Interviewer: The target is a STAS/SEC14 domain-containing protein from Cytophagales: MTKELINPFGRVYLSIKEDSQNRLIYVNWMGYLTEENVKTGAKAYTQALADAGYNCVLNDTRLIIGSWDHSMDWVINEWAPSAAKAGLKRFAMLANPESFGESSASTFLNQLKSFEAKSFDNLETAKKWLAAYSTVK

The starting binder is a nanobody, numbered sequentially along its chain: QVQLVESGGGLVRPGGSLRLSCAASGSIFSDLTMGWYRQAPGKQRELVARITSDGNTYYADSVKGRFTISRDNAKNAVYLQMNSLKPEDTAVYYCNAEDFYYDLDEYWGQGTQVTVSS

Predicted starting complex, target first:
Amino acid sequence: MTKELINPFGRVYLSIKEDSQNRLIYVNWMGYLTEENVKTGAKAYTQALADAGYNCVLNDTRLIIGSWDHSMDWVINEWAPSAAKAGLKRFAMLANPESFGESSASTFLNQLKSFEAKSFDNLETAKKWLAAYSTVK
Amino acid sequence: QVQLVESGGGLVRPGGSLRLSCAASGSIFSDLTMGWYRQAPGKQRELVARITSDGNTYYADSVKGRFTISRDNAKNAVYLQMNSLKPEDTAVYYCNAEDFYYDLDEYWGQGTQVTVSS
């Protein structure tokens, strides 16, 4: 399953892909994001997670331009609890070091209580951390 | 490693119709966002129409109601049906594909000429 969300100007702002090999939902955000983009996108990939029966999301924010702090209250207080109910257990965030996106990710991680989440600057380390959930020891 | 080949261009009178086809090679076609761009002489390349992997569409204002993008994942093809053609639609039309999985990859065809003239 692969899905793209486009803004009114025809630009893709979120790609959602079911990665069956790694049993995760991969999401790739790009460009300037409005509050409506964040809400619509987060609801869409949370539904994809529930439909796939997976528990892990790899949330790629490296292509976001600017911060997404405008959505922080909703993400923490509304989205995160609903995502946990949908089955989300581990949430890996890919961010570029020293970016506004990393600052937003740090703020998110400091406030999050609904599931386990961690920030990464490397795709393979994020995938390994998520894979450890599937092979509980 | 996606290759795109356009066809269906040609000379047509104003008010006429053409159907462009883009054949894609590669096993990941159903995961790609596909599009048509055009470039008239002396102008920048512009987005004409886009269709996402799951079928959502976008059209430039200048072509809404006249052009229709579609895809056939079984044939690895994307199409642009162009109706009510105008002289200002004269351009080279390019097929485009984008893959958003991990790294952003973008692919372009060589282009097909569309000429709308008396």

Designer: Every structure and binding effect discussed here is predicted by computation, not measured.

Interviewer: The first step is D to S at binder position 54, in CDR2. The aspartate rests against target K3, near the similarly charged E4. Does predicted binding improve?

Designer: No, it regresses sharply. The variant has no reliable pose, so contacts cannot explain why removing an apparent charge repulsion fails to help.

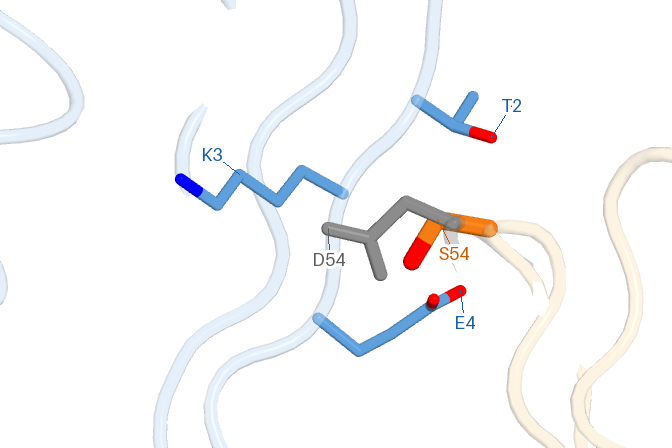
D to S at position 54 beside target T2, K3 and E4, with the old side chain gray, the new one orange and target residues blue. These views use one predicted model apiece and draw its polar contacts as dashes; the discussion ignores those that don't recur across predictions.

Interviewer: Next come S to T at position 53 and D to Q at position 54. S53 hydrogen-bonds to target E4 and the backbone of T2, while D54 leans on K3. Is affinity expected to increase?

Designer: No, a large decrease is expected. T53 keeps those bonds and Q54 adds one to the target's T2 backbone, but binder T33 loses its bond to E4. Extra bulk may unsettle the loop, though neither edit can be singled out.

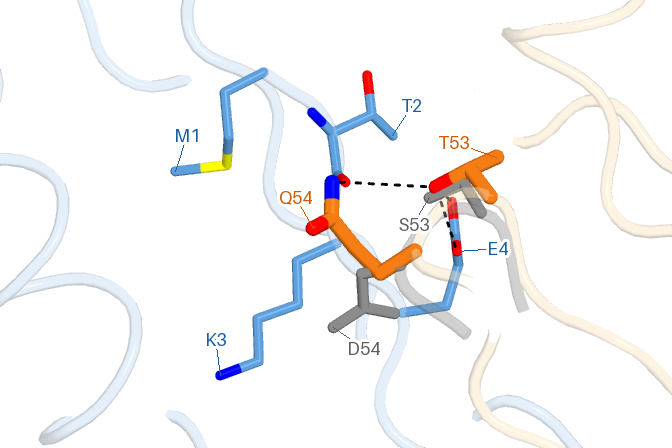
S to T at position 53 and D to Q at position 54, with target T2, K3 and E4.

Interviewer: In CDR3, F100 lies against target E4, V12, S15 and M30, and its backbone bonds to N28. Should F to D at position 100 enhance or reduce affinity?

Designer: It is expected to reduce it greatly, and no dependable pose emerges. Aspartate probably cannot cover the nonpolar V12 and M30, and would bring negative charge toward E4.

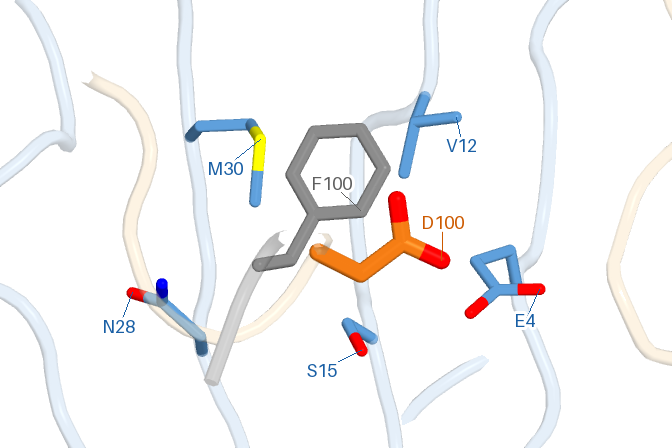
F to D at position 100, overlaid on the earlier pose, with target E4, V12 and M30.

Interviewer: In CDR1, T33 hydrogen-bonds to target E4. How do you evaluate T to S at position 33?

Designer: It probably outperforms the starting design, and becomes the running best. S33 only grazes target E4 and V12, and binder R50 now sits near the target's likewise positive R11. Those contacts don't explain the gain; perhaps shedding a methyl group eases the fit.

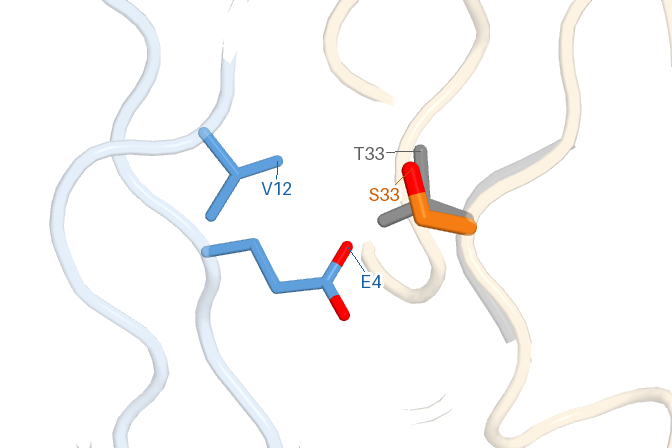
T to S at position 33, with target E4 and V12.

Interviewer: Now F to W at position 100 and Y to F at position 102. F100 covers the target's V12 and M30 patch. Y102 bonds to target D19, Y26 and R62 and lies against L123 and K127. Gain, loss or no change?

Designer: A large predicted loss. W100 reaches target L63 but leaves E4, and binder L104 loses touch with L63. F102 gains target L58 but lacks the hydroxyl to bond with D19. Either the larger ring or the missing bond could be responsible.

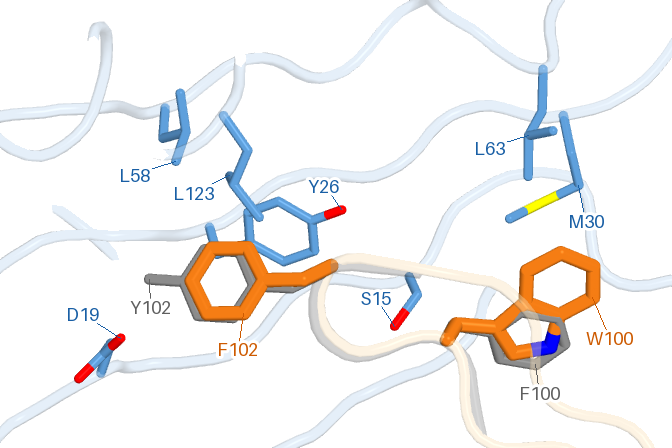
F to W at position 100 and Y to F at position 102, with target D19, Y26, M30 and L63.

Interviewer: Take Y to N at position 102, replacing the ring that sits on target Y26, L123 and K127. How does that stack up against the running best?

Designer: Far behind it in predicted binding. N102 merely brushes target K17. Binder Y101 leaves D19, and new contacts gather around target T2. The long aromatic side chain seems to hold this loop in place.

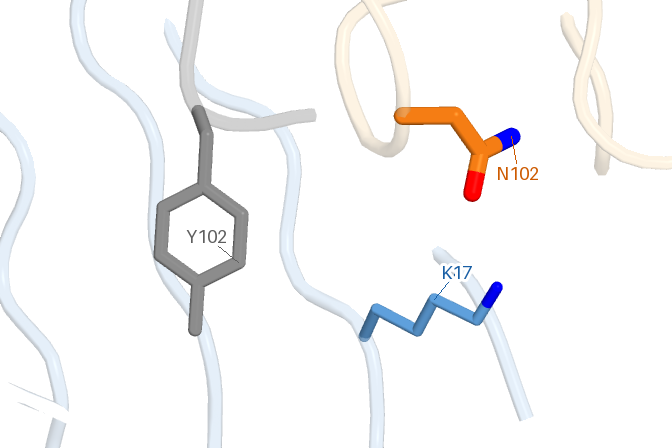
Y to N at position 102, the old binder overlaid on the new pose, with target K17.

Interviewer: Then D to I at position 54. In the running best, the aspartate touches target K3 and bonds to the backbone of E4. Is that an improvement?

Designer: No, a severe predicted regression, without a credible pose. Isoleucine's side chain cannot hydrogen-bond, and its branched, oily shape may suit this polar strand poorly.

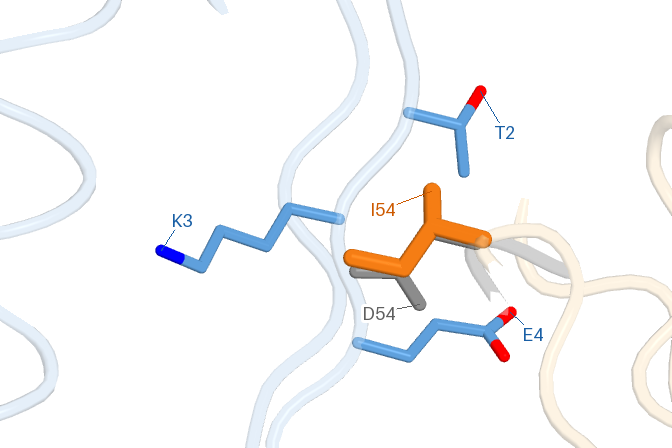
D to I at position 54, overlaid on the earlier pose, with target T2, K3 and E4.

Interviewer: Y101, in CDR3, rests on target K17, D19 and Y26 and hydrogen-bonds to D19. Is Y to F at position 101 expected to increase affinity?

Designer: Yes, an increase is expected, and the edit joins S33 in the running best. F101 touches the same residues without the bond. The ring apparently does the work, and the hydroxyl may not have repaid the cost of leaving water.

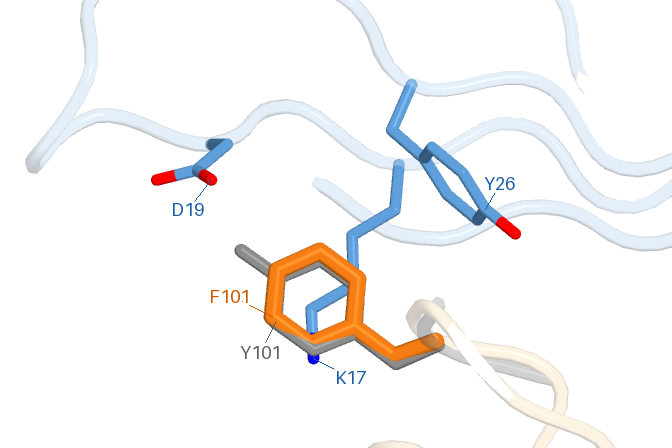
Y to F at position 101, with target K17, D19 and Y26.

Interviewer: What about S to H at position 53, where serine bonds to target T2 and E4? Enhancing or reducing?

Designer: Expected to be strongly reducing. H53 touches T2, but only its backbone bond to E4 survives. Binder D31 loses its bond to T2, and binder S33 and F100 lose contact with E4. The ring probably pushes its neighbors off the target.

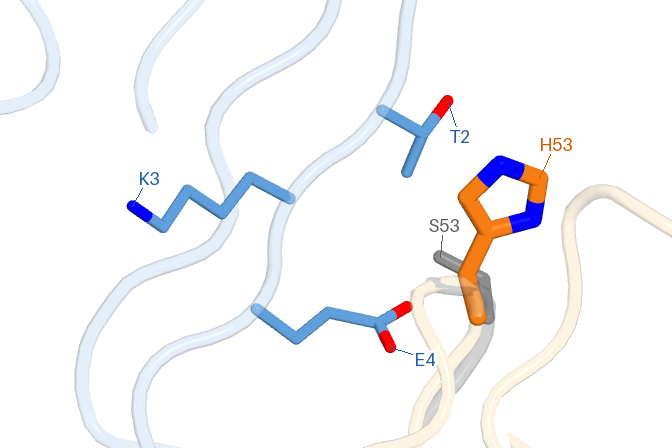
S to H at position 53, with target T2, K3 and E4.

Interviewer: D to S at position 54 returns, now alongside S33 and F101. The aspartate still sits against target K3, near E4. How does it compare with the running best?

Designer: It probably underperforms, though less drastically than before. S54 hardly meets target T2, K3 or E4, and a new salt bridge from binder D103 to target R62 doesn't compensate. Aspartate may complement the positive K3 or shape the loop in a way serine, glutamine and isoleucine cannot.

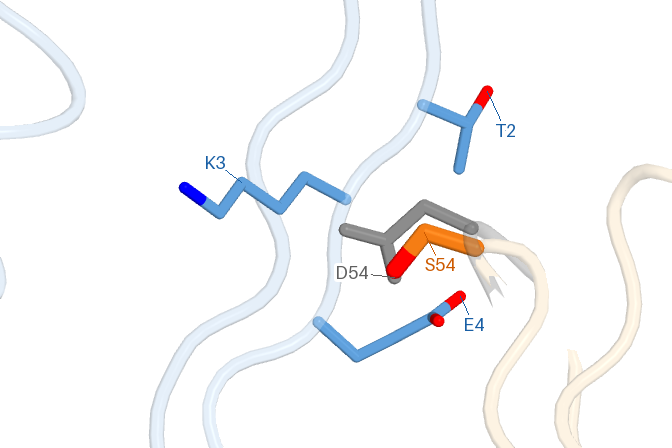
D to S at position 54, with target T2, K3 and E4.

Interviewer: In CDR1, D31 hydrogen-bonds to target T2 and forms a salt bridge with K17. Gain, loss or no change from D to H at position 31?

Designer: A predicted loss. H31 makes only a backbone bond with K17, and binder S53 loses its bond to T2. Binder D103 again pairs with target R62, but mostly neutral histidine probably cannot replace the charge opposite K17.

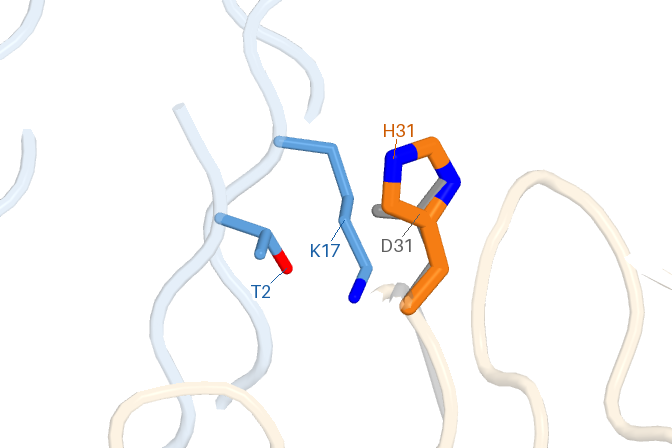
D to H at position 31, with target T2 and K17.

Interviewer: How does S to N at position 53 stack up, given serine's bonds to target T2 and E4?

Designer: It is modelled far behind the running best. N53 touches T2 but makes none of those bonds, and binder D31 and S33 lose contacts too. Like histidine, asparagine is polar but probably too large here.

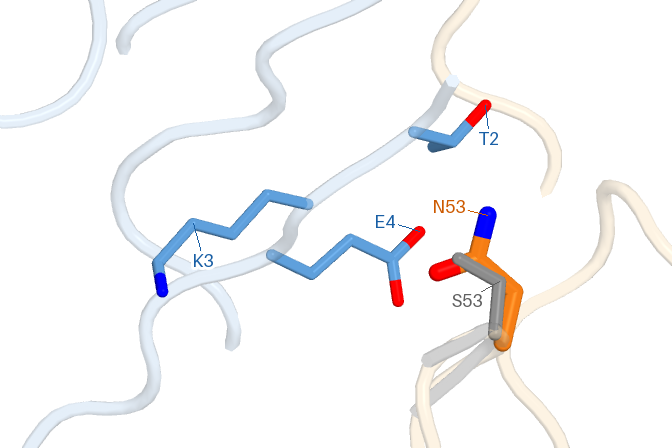
S to N at position 53, with target T2, K3 and E4.

Interviewer: The next step pairs N to T at position 56, in CDR2, with D to G at position 103, in CDR3. N56 only skims target E4, and D103 skims N28. Does binding improve?

Designer: Yes, an improvement is predicted, and both edits enter the running best. T56 settles against target I6, while the G103 backbone bonds to Y26 and N28. Threonine's methyl may suit isoleucine, and glycine may let the loop approach more closely, but their contributions cannot be separated.

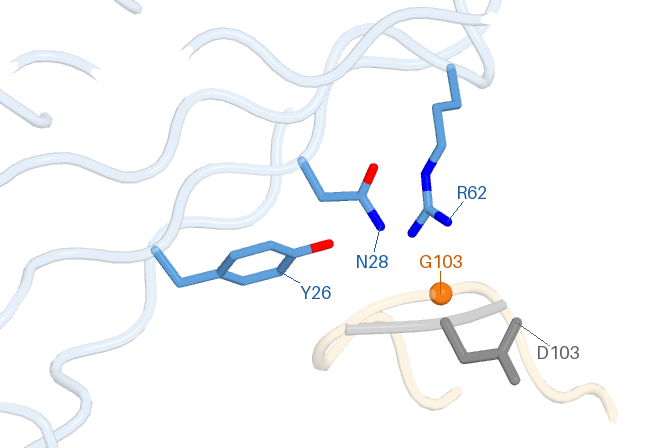
D to G at position 103, with target Y26, N28 and R62.

Interviewer: Now S to T at position 33 and G to P at position 103. S33 touches target E4, and G103 makes those backbone bonds. Is higher affinity expected?

Designer: No, a steep decrease is expected, with no trustworthy pose. Proline restricts the backbone and has no amide hydrogen to donate, so it could disrupt those bonds. Threonine also fared worse than serine earlier, so both edits may contribute.

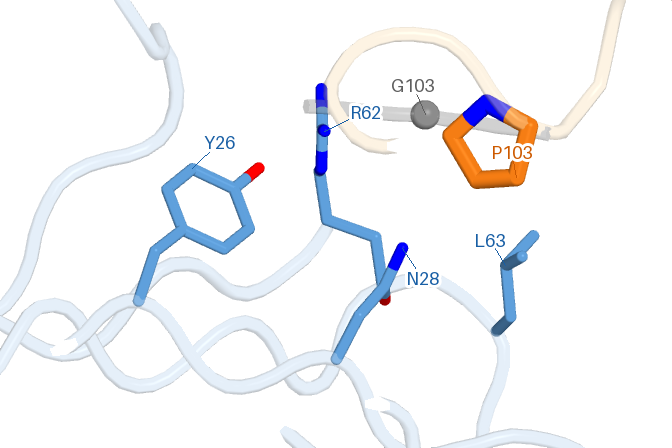
G to P at position 103, with target Y26, N28, R62 and L63.

Interviewer: Consider F to S at position 100 with Y to D at position 102. F100 covers target V12 and M30, while Y102 bonds to D19 and lies on Y26, L123 and K127. Enhancing or reducing?

Designer: Expected to be heavily reducing, and the binder cannot be placed reliably. Both rings are gone, and aspartate might repel target D19. That fits earlier losses at each position without showing which matters more.

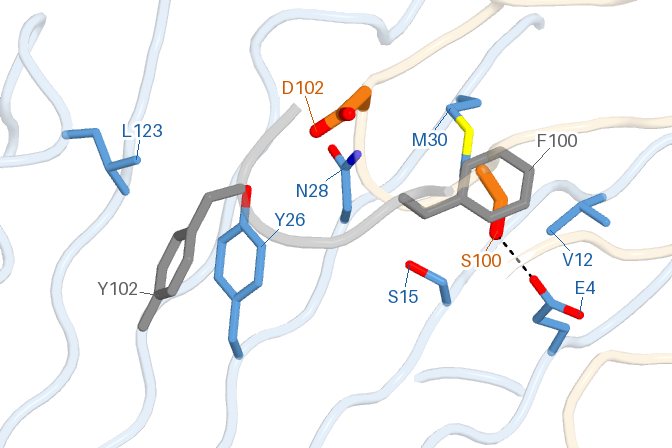
F to S at position 100 and Y to D at position 102, with target V12, Y26, M30 and L123.

Interviewer: And S to D at position 33, where serine sits against target E4? How does that compare with the running best?

Designer: It probably underperforms by a wide margin, and yields no convincing pose. A larger, negative side chain beside that glutamate would likely bring both crowding and repulsion.

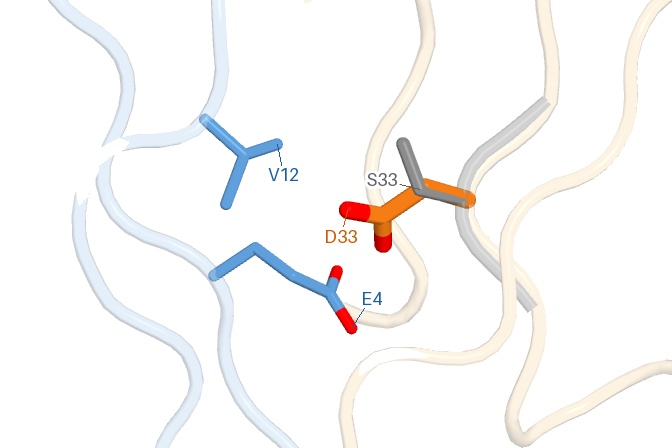
S to D at position 33, overlaid on the earlier pose, with target E4 and V12.

Interviewer: Which design is best overall?

Designer: The one carrying S33, T56, F101 and G103. It is predicted to bind far better than the start, with a confidently modelled interface: QVQLVESGGGLVRPGGSLRLSCAASGSIFSDLSMGWYRQAPGKQRELVARITSDGTTYYADSVKGRFTISRDNAKNAVYLQMNSLKPEDTAVYYCNAEDFFYGLDEYWGQGTQVTVSS

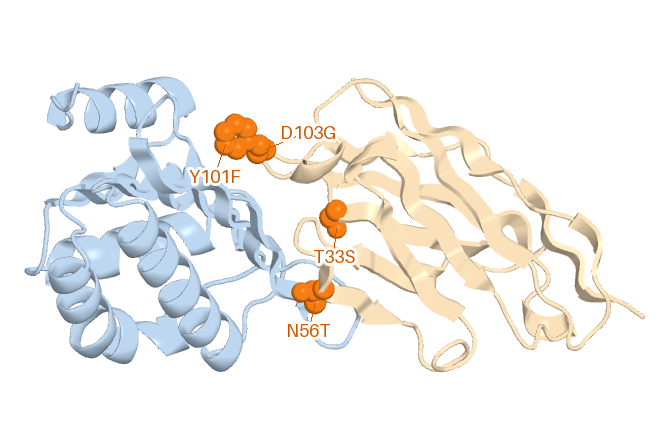
The final complex, target pale blue and binder pale orange, with side chains that differ from the start as orange spheres.

Interviewer: What does this target want from a binder?

Designer: The predictions favor aromatic rings in CDR3: F100 over target V12 and M30, F101 against K17 and Y26, and Y102 bonding to D19 while reaching L123 and K127. Around target T2, K3, E4 and K17, they favor small polar side chains, with serine at binder positions 33 and 53 and aspartate at 31 and 54.

T56 against target I6 and G103 against Y26 and N28 are favored as a pair. Binder R50 and Y58 hold the target loop around G10, though neither is varied.

The predictions argue against enlarging position 53, putting negative charge at 33, replacing the aspartates at 31 or 54, stripping the rings from 100 or 102, and probably proline at 103.